# Mutating a nanobody against an ImmA/IrrE family metallo-endopeptidase

Target, from Bacillota (possibly one domain of the protein): MTWIKEIVEGLIEVYKTRNVYEIIEILDIKLIRKEMRPGIKGRFLRDLFYNEYIYISNELSDEEEKVVIAHELGHAILHTNLNSSYYTENHLLNKDKIEYQANKFAAELLISNNIDFSTYDSMTIKEMSCILGVSERLIELKFK

Starting nanobody: EVQLVESGGGLVQAGGSLRLSCVASGITISDQLMAWYRQPPGNERDWVATIGGETTYYADSVKGRFTVSRDNAKNTLYLQMNSLEPEDTATYYCWDFKSRIWGQGTLVTVSS

Computed backbone of the complex, before any changes:
Amino acid sequence: MTWIKEIVEGLIEVYKTRNVYEIIEILDIKLIRKEMRPGIKGRFLRDLFYNEYIYISNELSDEEEKVVIAHELGHAILHTNLNSSYYTENHLLNKDKIEYQANKFAAELLISNNIDFSTYDSMTIKEMSCILGVSERLIELKFK
Amino acid sequence: EVQLVESGGGLVQAGGSLRLSCVASGITISDQLMAWYRQPPGNERDWVATIGGETTYYADSVKGRFTVSRDNAKNTLYLQMNSLEPEDTATYYCWDFKSRIWGQGTLVTVSS
Repeated sequence: MTWIKEIVEGLIEVYKTRNVYEIIEILDIKLIRKEMRPGIKGRFLRDLFYNEYIYISNELSDEEEKVVIAHELGHAILHTNLNSSYYTENHLLNKDKIEYQANKFAAELLISNNIDFSTYDSMTIKEMSCILGVSERLIELKFK
Repeated sequence: EVQLVESGGGLVQAGGSLRLSCVASGITISDQLMAWYRQPPGNERDWVATIGGETTYYADSVKGRFTVSRDNAKNTLYLQMNSLEPEDTATYYCWDFKSRIWGQGTLVTVSS
């Protein structure tokens, strides 16, 4: 599990950003906003010519959209043999190995390490979720 | 067109050392996050080591034994492998996280 954290730290060091929109542009991954079928929030696609696409639903909040993008970016980076994957409702709870790894990637990327560490030991996950503006599950993925 | 060409693999006795090379063309490796992966026979590819800027990262199984480095003038990535174990037997691939294209790999066989 530490290997995913270390890859994410390397990406941030080299590209000097944690912003998912900047990272997908640097990596030549196309972001496409569209209406998706009910229950589908996003999709990763790598075609036969190695063009890479992240599709996201028009209906997402700004905060949720970033989670979906970061998750699909995790597939692009970590899963070289995966050509297509869908992001669905409650996807952060998905226990499949490949999906868990993409969720871990998203948590490592979206939650900064520059938060004051002295306060983490005294906080509940619910409190951290409120302060950071991210789901409790994403915090569990980052820090478990 | 991006190409990554691995070399330096071979047969080595347990406890021995080997240095792998990866010559890159079509990219400038000094600006990239680069990695080594390995694929043991009959298994999936596993991450081995990553180099970004001057910072290096290692899988727990190789930490202290393997060193990743690069020569920017030669556009070449290296993996120095010391204290080799039979479990290190694999085809080794270099990897550029931006281009995400694999080379042919180089086979390392560690005999007991």

The site is mostly helical. It includes a stretch of the target from W3 to Y15, along with L27, E52, I77, T80 and K97. Numbering runs sequentially along each chain, not by an antibody scheme. All structures and binding effects here are computed estimates that experiments would have to confirm.

Each design mutates the running best, initially the starting nanobody, and is compared with it.

## L33Q, Y57K and R100K

Does combining L to Q at position 33, Y to K at 57 and R to K at 100 improve binding? L33 rests on target G10, L11 and V14, and Y57 on target E6, E9 and G10. R100 hydrogen-bonds to the backbone of target L27 and forms a salt bridge with target E52.

Prediction: No, a large regression. No reliable binding pose emerges, and the three mutations' effects cannot be separated.

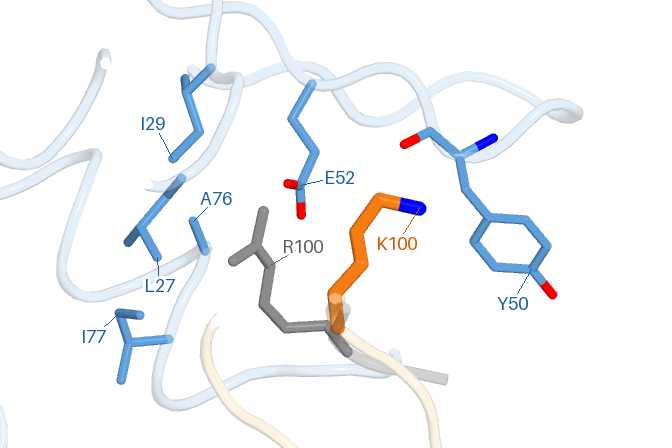
R100K overlaid on the earlier pose near target L27 and E52, with the old side chain gray, the new one orange and target residues blue. Only one of the repeated predictions is pictured each time, with dashes for its possible hydrogen bonds; the text goes by what most predictions agree on, which may be fewer bonds.

## G52N, Y57V and Y58N

Is the interaction likely to be reinforced by G to N at position 52, Y to V at 57 and Y to N at 58? G52 grazes target E13 and V14, Y57 covers target E6, E9 and G10, and Y58 brushes target E6.

Prediction: No, likely badly undermined. The model cannot place this nanobody with confidence. Valine may be too short to cover the helix, though that mutation is not isolated.

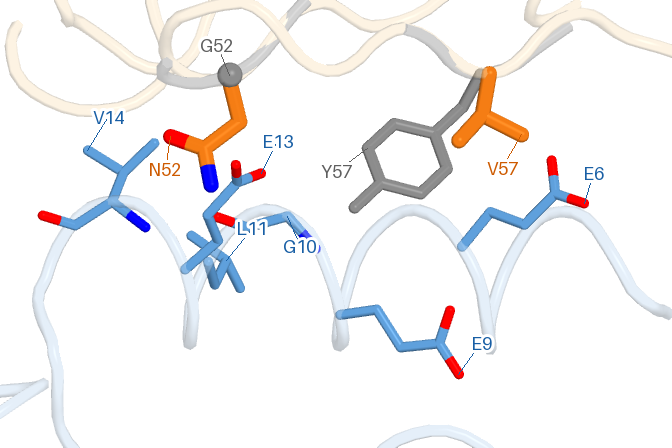
Y57V and G52N overlaid on the earlier pose, beside target E6, E9, G10, E13 and V14.

## Y58Q

What verdict would you give Y to Q at position 58, in CDR2, which only skims target E6?

Prediction: Neutral; binding is about flat. Glutamine is just as peripheral, suggesting this side chain contributes little. The tyrosine stays.

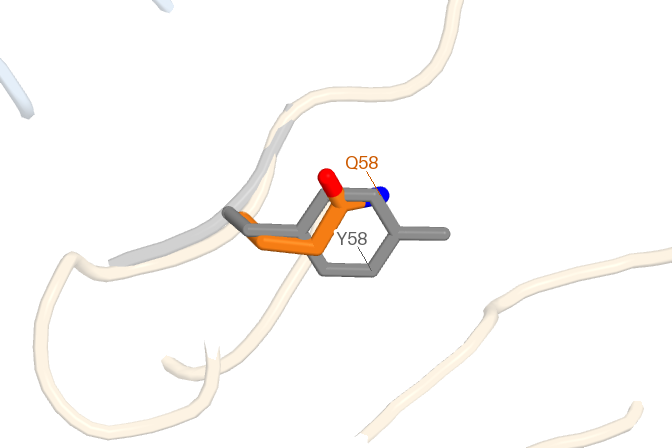
Y58Q, with no target residue close enough to draw.

## L33S

Does L to S at position 33 represent an improvement? This CDR1 leucine sits against target G10, L11 and V14.

Prediction: No, a large regression, with no dependable pose. Target G10 has no side chain, so it probably leaves a nonpolar hollow that leucine fills and small, polar serine cannot.

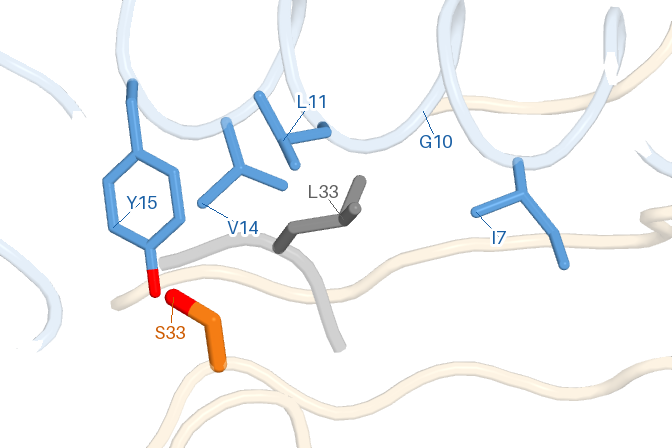
L33S beside target G10, L11 and V14.

## Q32E, G52Y and K98R

Is binding likely to be reinforced by Q to E at position 32, G to Y at 52 and K to R at 98? Q32 hydrogen-bonds to target Y15, G52 lies near target E13 and V14, and K98 leans on target L27.

Prediction: No, likely undermined. The pose shifts. Y52 hydrogen-bonds to target E6 and covers E9, G10 and E13, while R98 meets target Y15. However, position 32 loses its hydrogen bond, L33 leaves target V14, and the salt bridge from nanobody E44 to target K97 breaks. The bulky tyrosine may displace the nanobody.

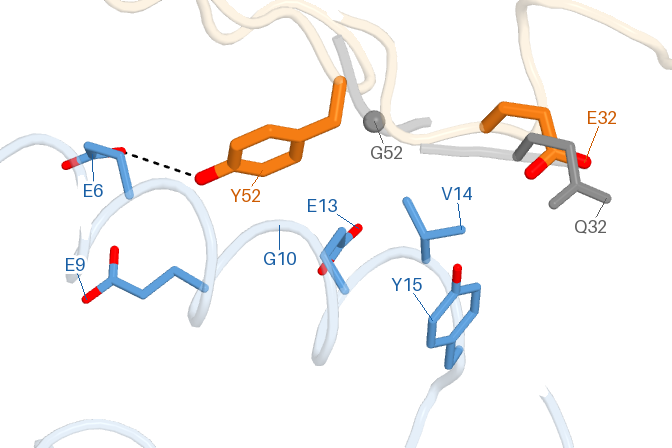
G52Y and Q32E along the target helix from E6 to Y15.

## E54K, F97I and R100Q

What verdict would you give E to K at position 54, F to I at 97 and R to Q at 100? E54 brushes target E13, F97 nestles against target I7 and I77, and R100 links target L27 and E52.

Prediction: Strongly unfavourable; binding goes down and no credible pose remains. Losing an aromatic ring and a salt bridge could each contribute.

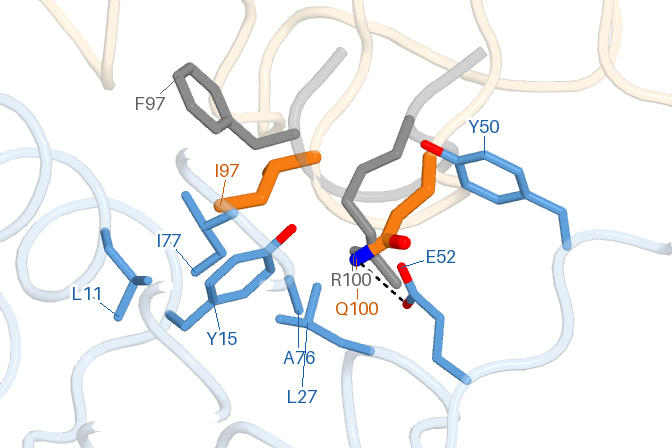
R100Q and F97I near target L11, L27, E52 and I77.

## R100D

Does R to D at position 100 improve binding? This CDR3 arginine bonds with target E52 and the L27 backbone, but also lies near the positively charged target R46.

Prediction: No, a large regression, and the pose becomes uncertain. Aspartate cannot donate the backbone hydrogen bond and would repel target E52, apparently outweighing any relief near R46.

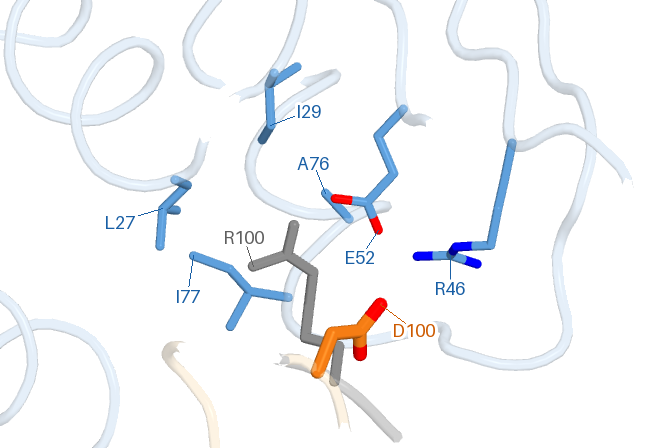
R100D with target L27, R46 and E52.

## Q32Y

Is the interaction likely to be reinforced by Q to Y at position 32, the hydrogen-bond partner of target Y15?

Prediction: No, likely severely undermined. Tyrosine makes only glancing contact with target V14 and Y15. Glutamine's amide seems to offer a bonding geometry that the rigid ring cannot match.

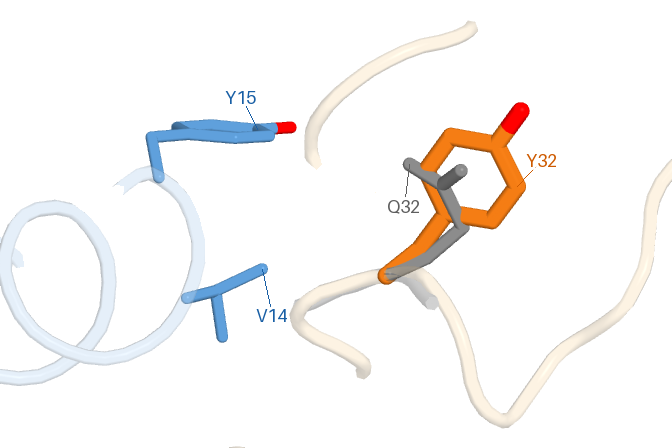
Q32Y beside target V14 and Y15.

## L33M

What verdict would you give L to M at position 33, where leucine contacts target G10, L11 and V14?

Prediction: Unfavourable; binding goes down. Methionine keeps target G10 and L11 but trades V14 for I7. Despite some new contacts elsewhere, nanobody E44 loses its salt bridge and W47 loses target E6. The unbranched chain probably seats the nanobody differently.

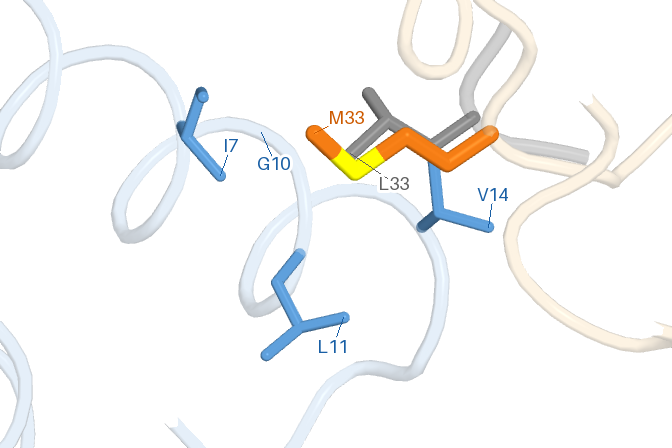
L33M among target I7, G10, L11 and V14.

## K98S

Does K to S at position 98 represent an improvement? This CDR3 lysine lies against target L27.

Prediction: No, a large regression. Serine scarcely reaches target Y15 and L27, suggesting that the position needs a long side chain, perhaps also a positive charge.

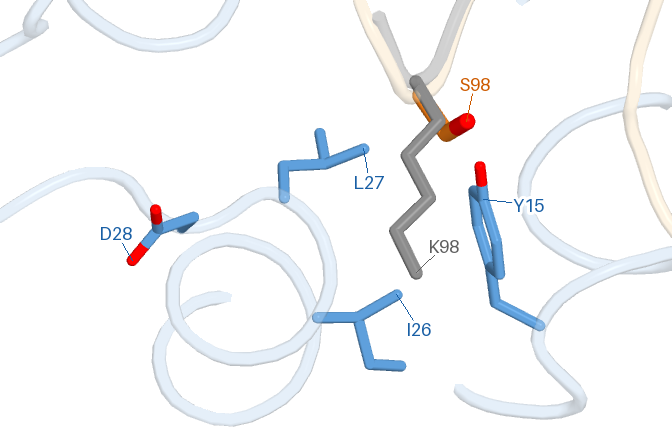
K98S near target Y15, I26, L27 and D28.

## G53L

Is the interaction likely to be reinforced by G to L at position 53, a CDR2 residue that grazes target E13 and V14?

Prediction: Yes, likely reinforced. Leucine settles on target V14, and its backbone hydrogen-bonds to target E13. Nanobody R100 also gains contact with target I29 and clears R46. Covering more nonpolar surface plausibly explains the gain. This design becomes the running best.

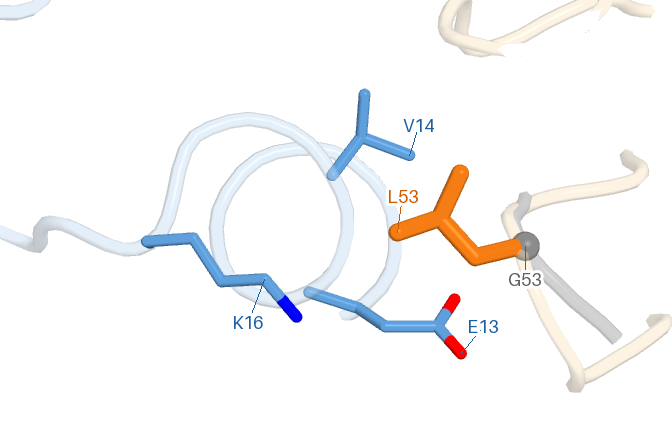
G53L beside target E13, V14 and K16.

## L33F, G52K and L53R

What verdict would you give L to F at position 33, G to K at 52 and L to R at 53? L33 covers target G10, L11 and V14, G52 skims target E13 and V14, and L53 engages those same two.

Prediction: Strongly unfavourable; binding goes down, with no trustworthy pose. Three larger side chains may crowd the helix, and two add charge beside nonpolar target V14.

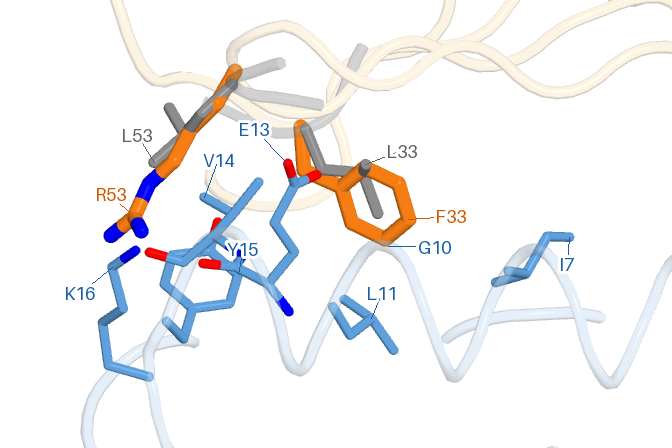
L33F and L53R overlaid on the earlier pose, near target G10, L11, E13 and V14.

## L33I

Does L to I at position 33 improve binding? Leucine still sits on target G10, L11 and V14.

Prediction: No, a large regression. Isoleucine touches the same three residues, but nanobody Q32 loses its hydrogen bond to target Y15. Branching closer to the backbone may disturb that neighbour, although the contacts hardly explain so big a drop.

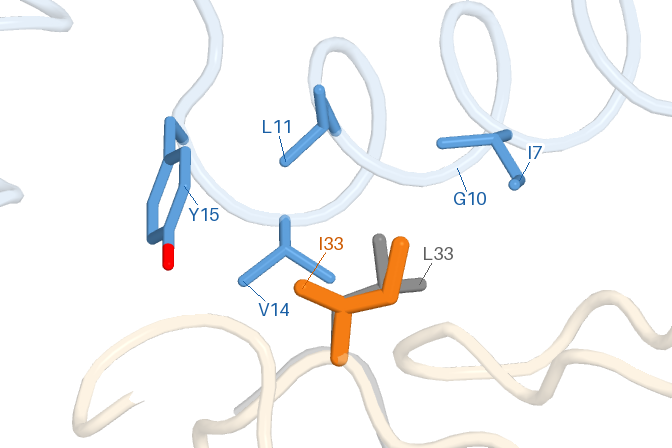
L33I with target G10, L11, V14 and Y15.

## Q32R, L53G and T55S

Is binding likely to be reinforced by Q to R at position 32, L to G at 53 and T to S at 55? Q32 bonds to target Y15, L53 engages target E13 and V14, and T55 hydrogen-bonds to target E13 through both backbone and side chain.

Prediction: No, likely undermined. Serine preserves both bonds, and nanobody K63 gains a salt bridge with target E6. The vanished bond to target Y15 and thinner cover on V14 are the likelier causes.

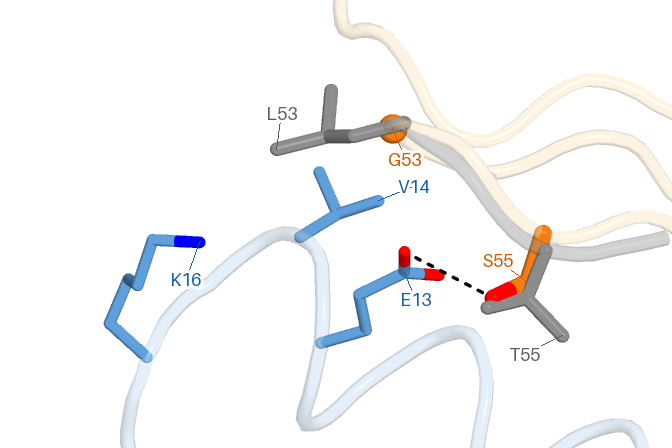
L53G and T55S near target E13, V14 and K16.

## Y57R, Y58N and K98R

What verdict would you give Y to R at position 57, Y to N at 58 and K to R at 98? Y57 lies across target E6, E9 and G10, Y58 brushes target E6, and K98 contacts target L27.

Prediction: Favourable; binding goes up. R57 lies along target E6 and E9 and forms salt bridges with E6 and E13, while R98 hydrogen-bonds to the backbone of target I26. N58 makes no lasting contact. Nanobody F97 gains target L11, though L53 loses its backbone bond. Arginine plausibly suits the acidic helix face, but no mutation can take sole credit. All three join the running best.

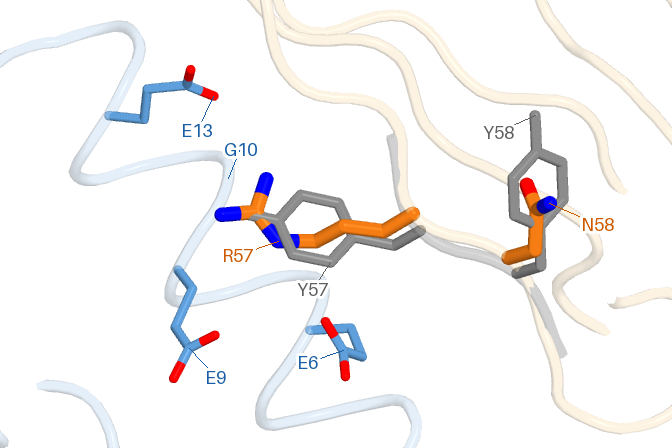
Y57R and Y58N beside target E6, E9, G10 and E13.

## T55L

Does T to L at position 55 represent an improvement? Threonine makes two hydrogen bonds with target E13.

Prediction: No; binding is about the same. Leucine keeps the backbone bond and replaces the other with packing against target E13, while nanobody L53 regains its own backbone bond. These changes seem to cancel, and threonine stays.

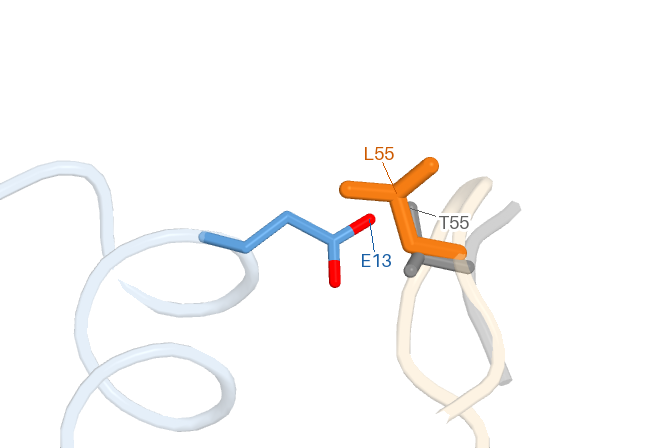
T55L beside target E13.

## What this target wants

The best design carries G53L, Y57R, Y58N and K98R. It has a confidently modelled interface and is predicted to bind far better than the start.

Its sequence: EVQLVESGGGLVQAGGSLRLSCVASGITISDQLMAWYRQPPGNERDWVATIGLETTRNADSVKGRFTVSRDNAKNTLYLQMNSLEPEDTATYYCWDFRSRIWGQGTLVTVSS

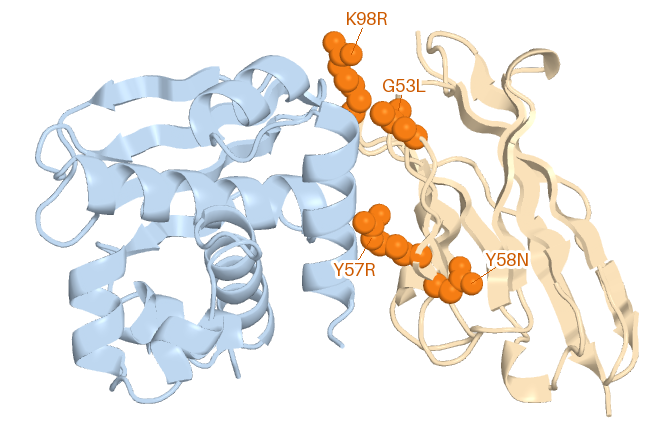
The whole final complex, with the target pale blue, the nanobody pale orange and side chains that differ from the start as orange spheres.

The predictions favor a closely fitted nonpolar core: nanobody L33 on target G10, L11 and V14, L53 on target V14, and F97 on target I7, L11 and I77. Around it, they favor glutamine at 32 for target Y15 and long, positive side chains: R57 for target E6 and E13, R98 for the I26 backbone, and R100 for E52 and the L27 backbone. Nanobody E44, W47, W95 and W102 add contacts but are never varied. Positions 55 and 58 tolerate some change.

The predictions argue against replacing L33, even with similar residues, placing tyrosine at 32, shortening 98 to serine or making 100 acidic. Every design that enlarges G52 also fares worse, though always alongside other mutations.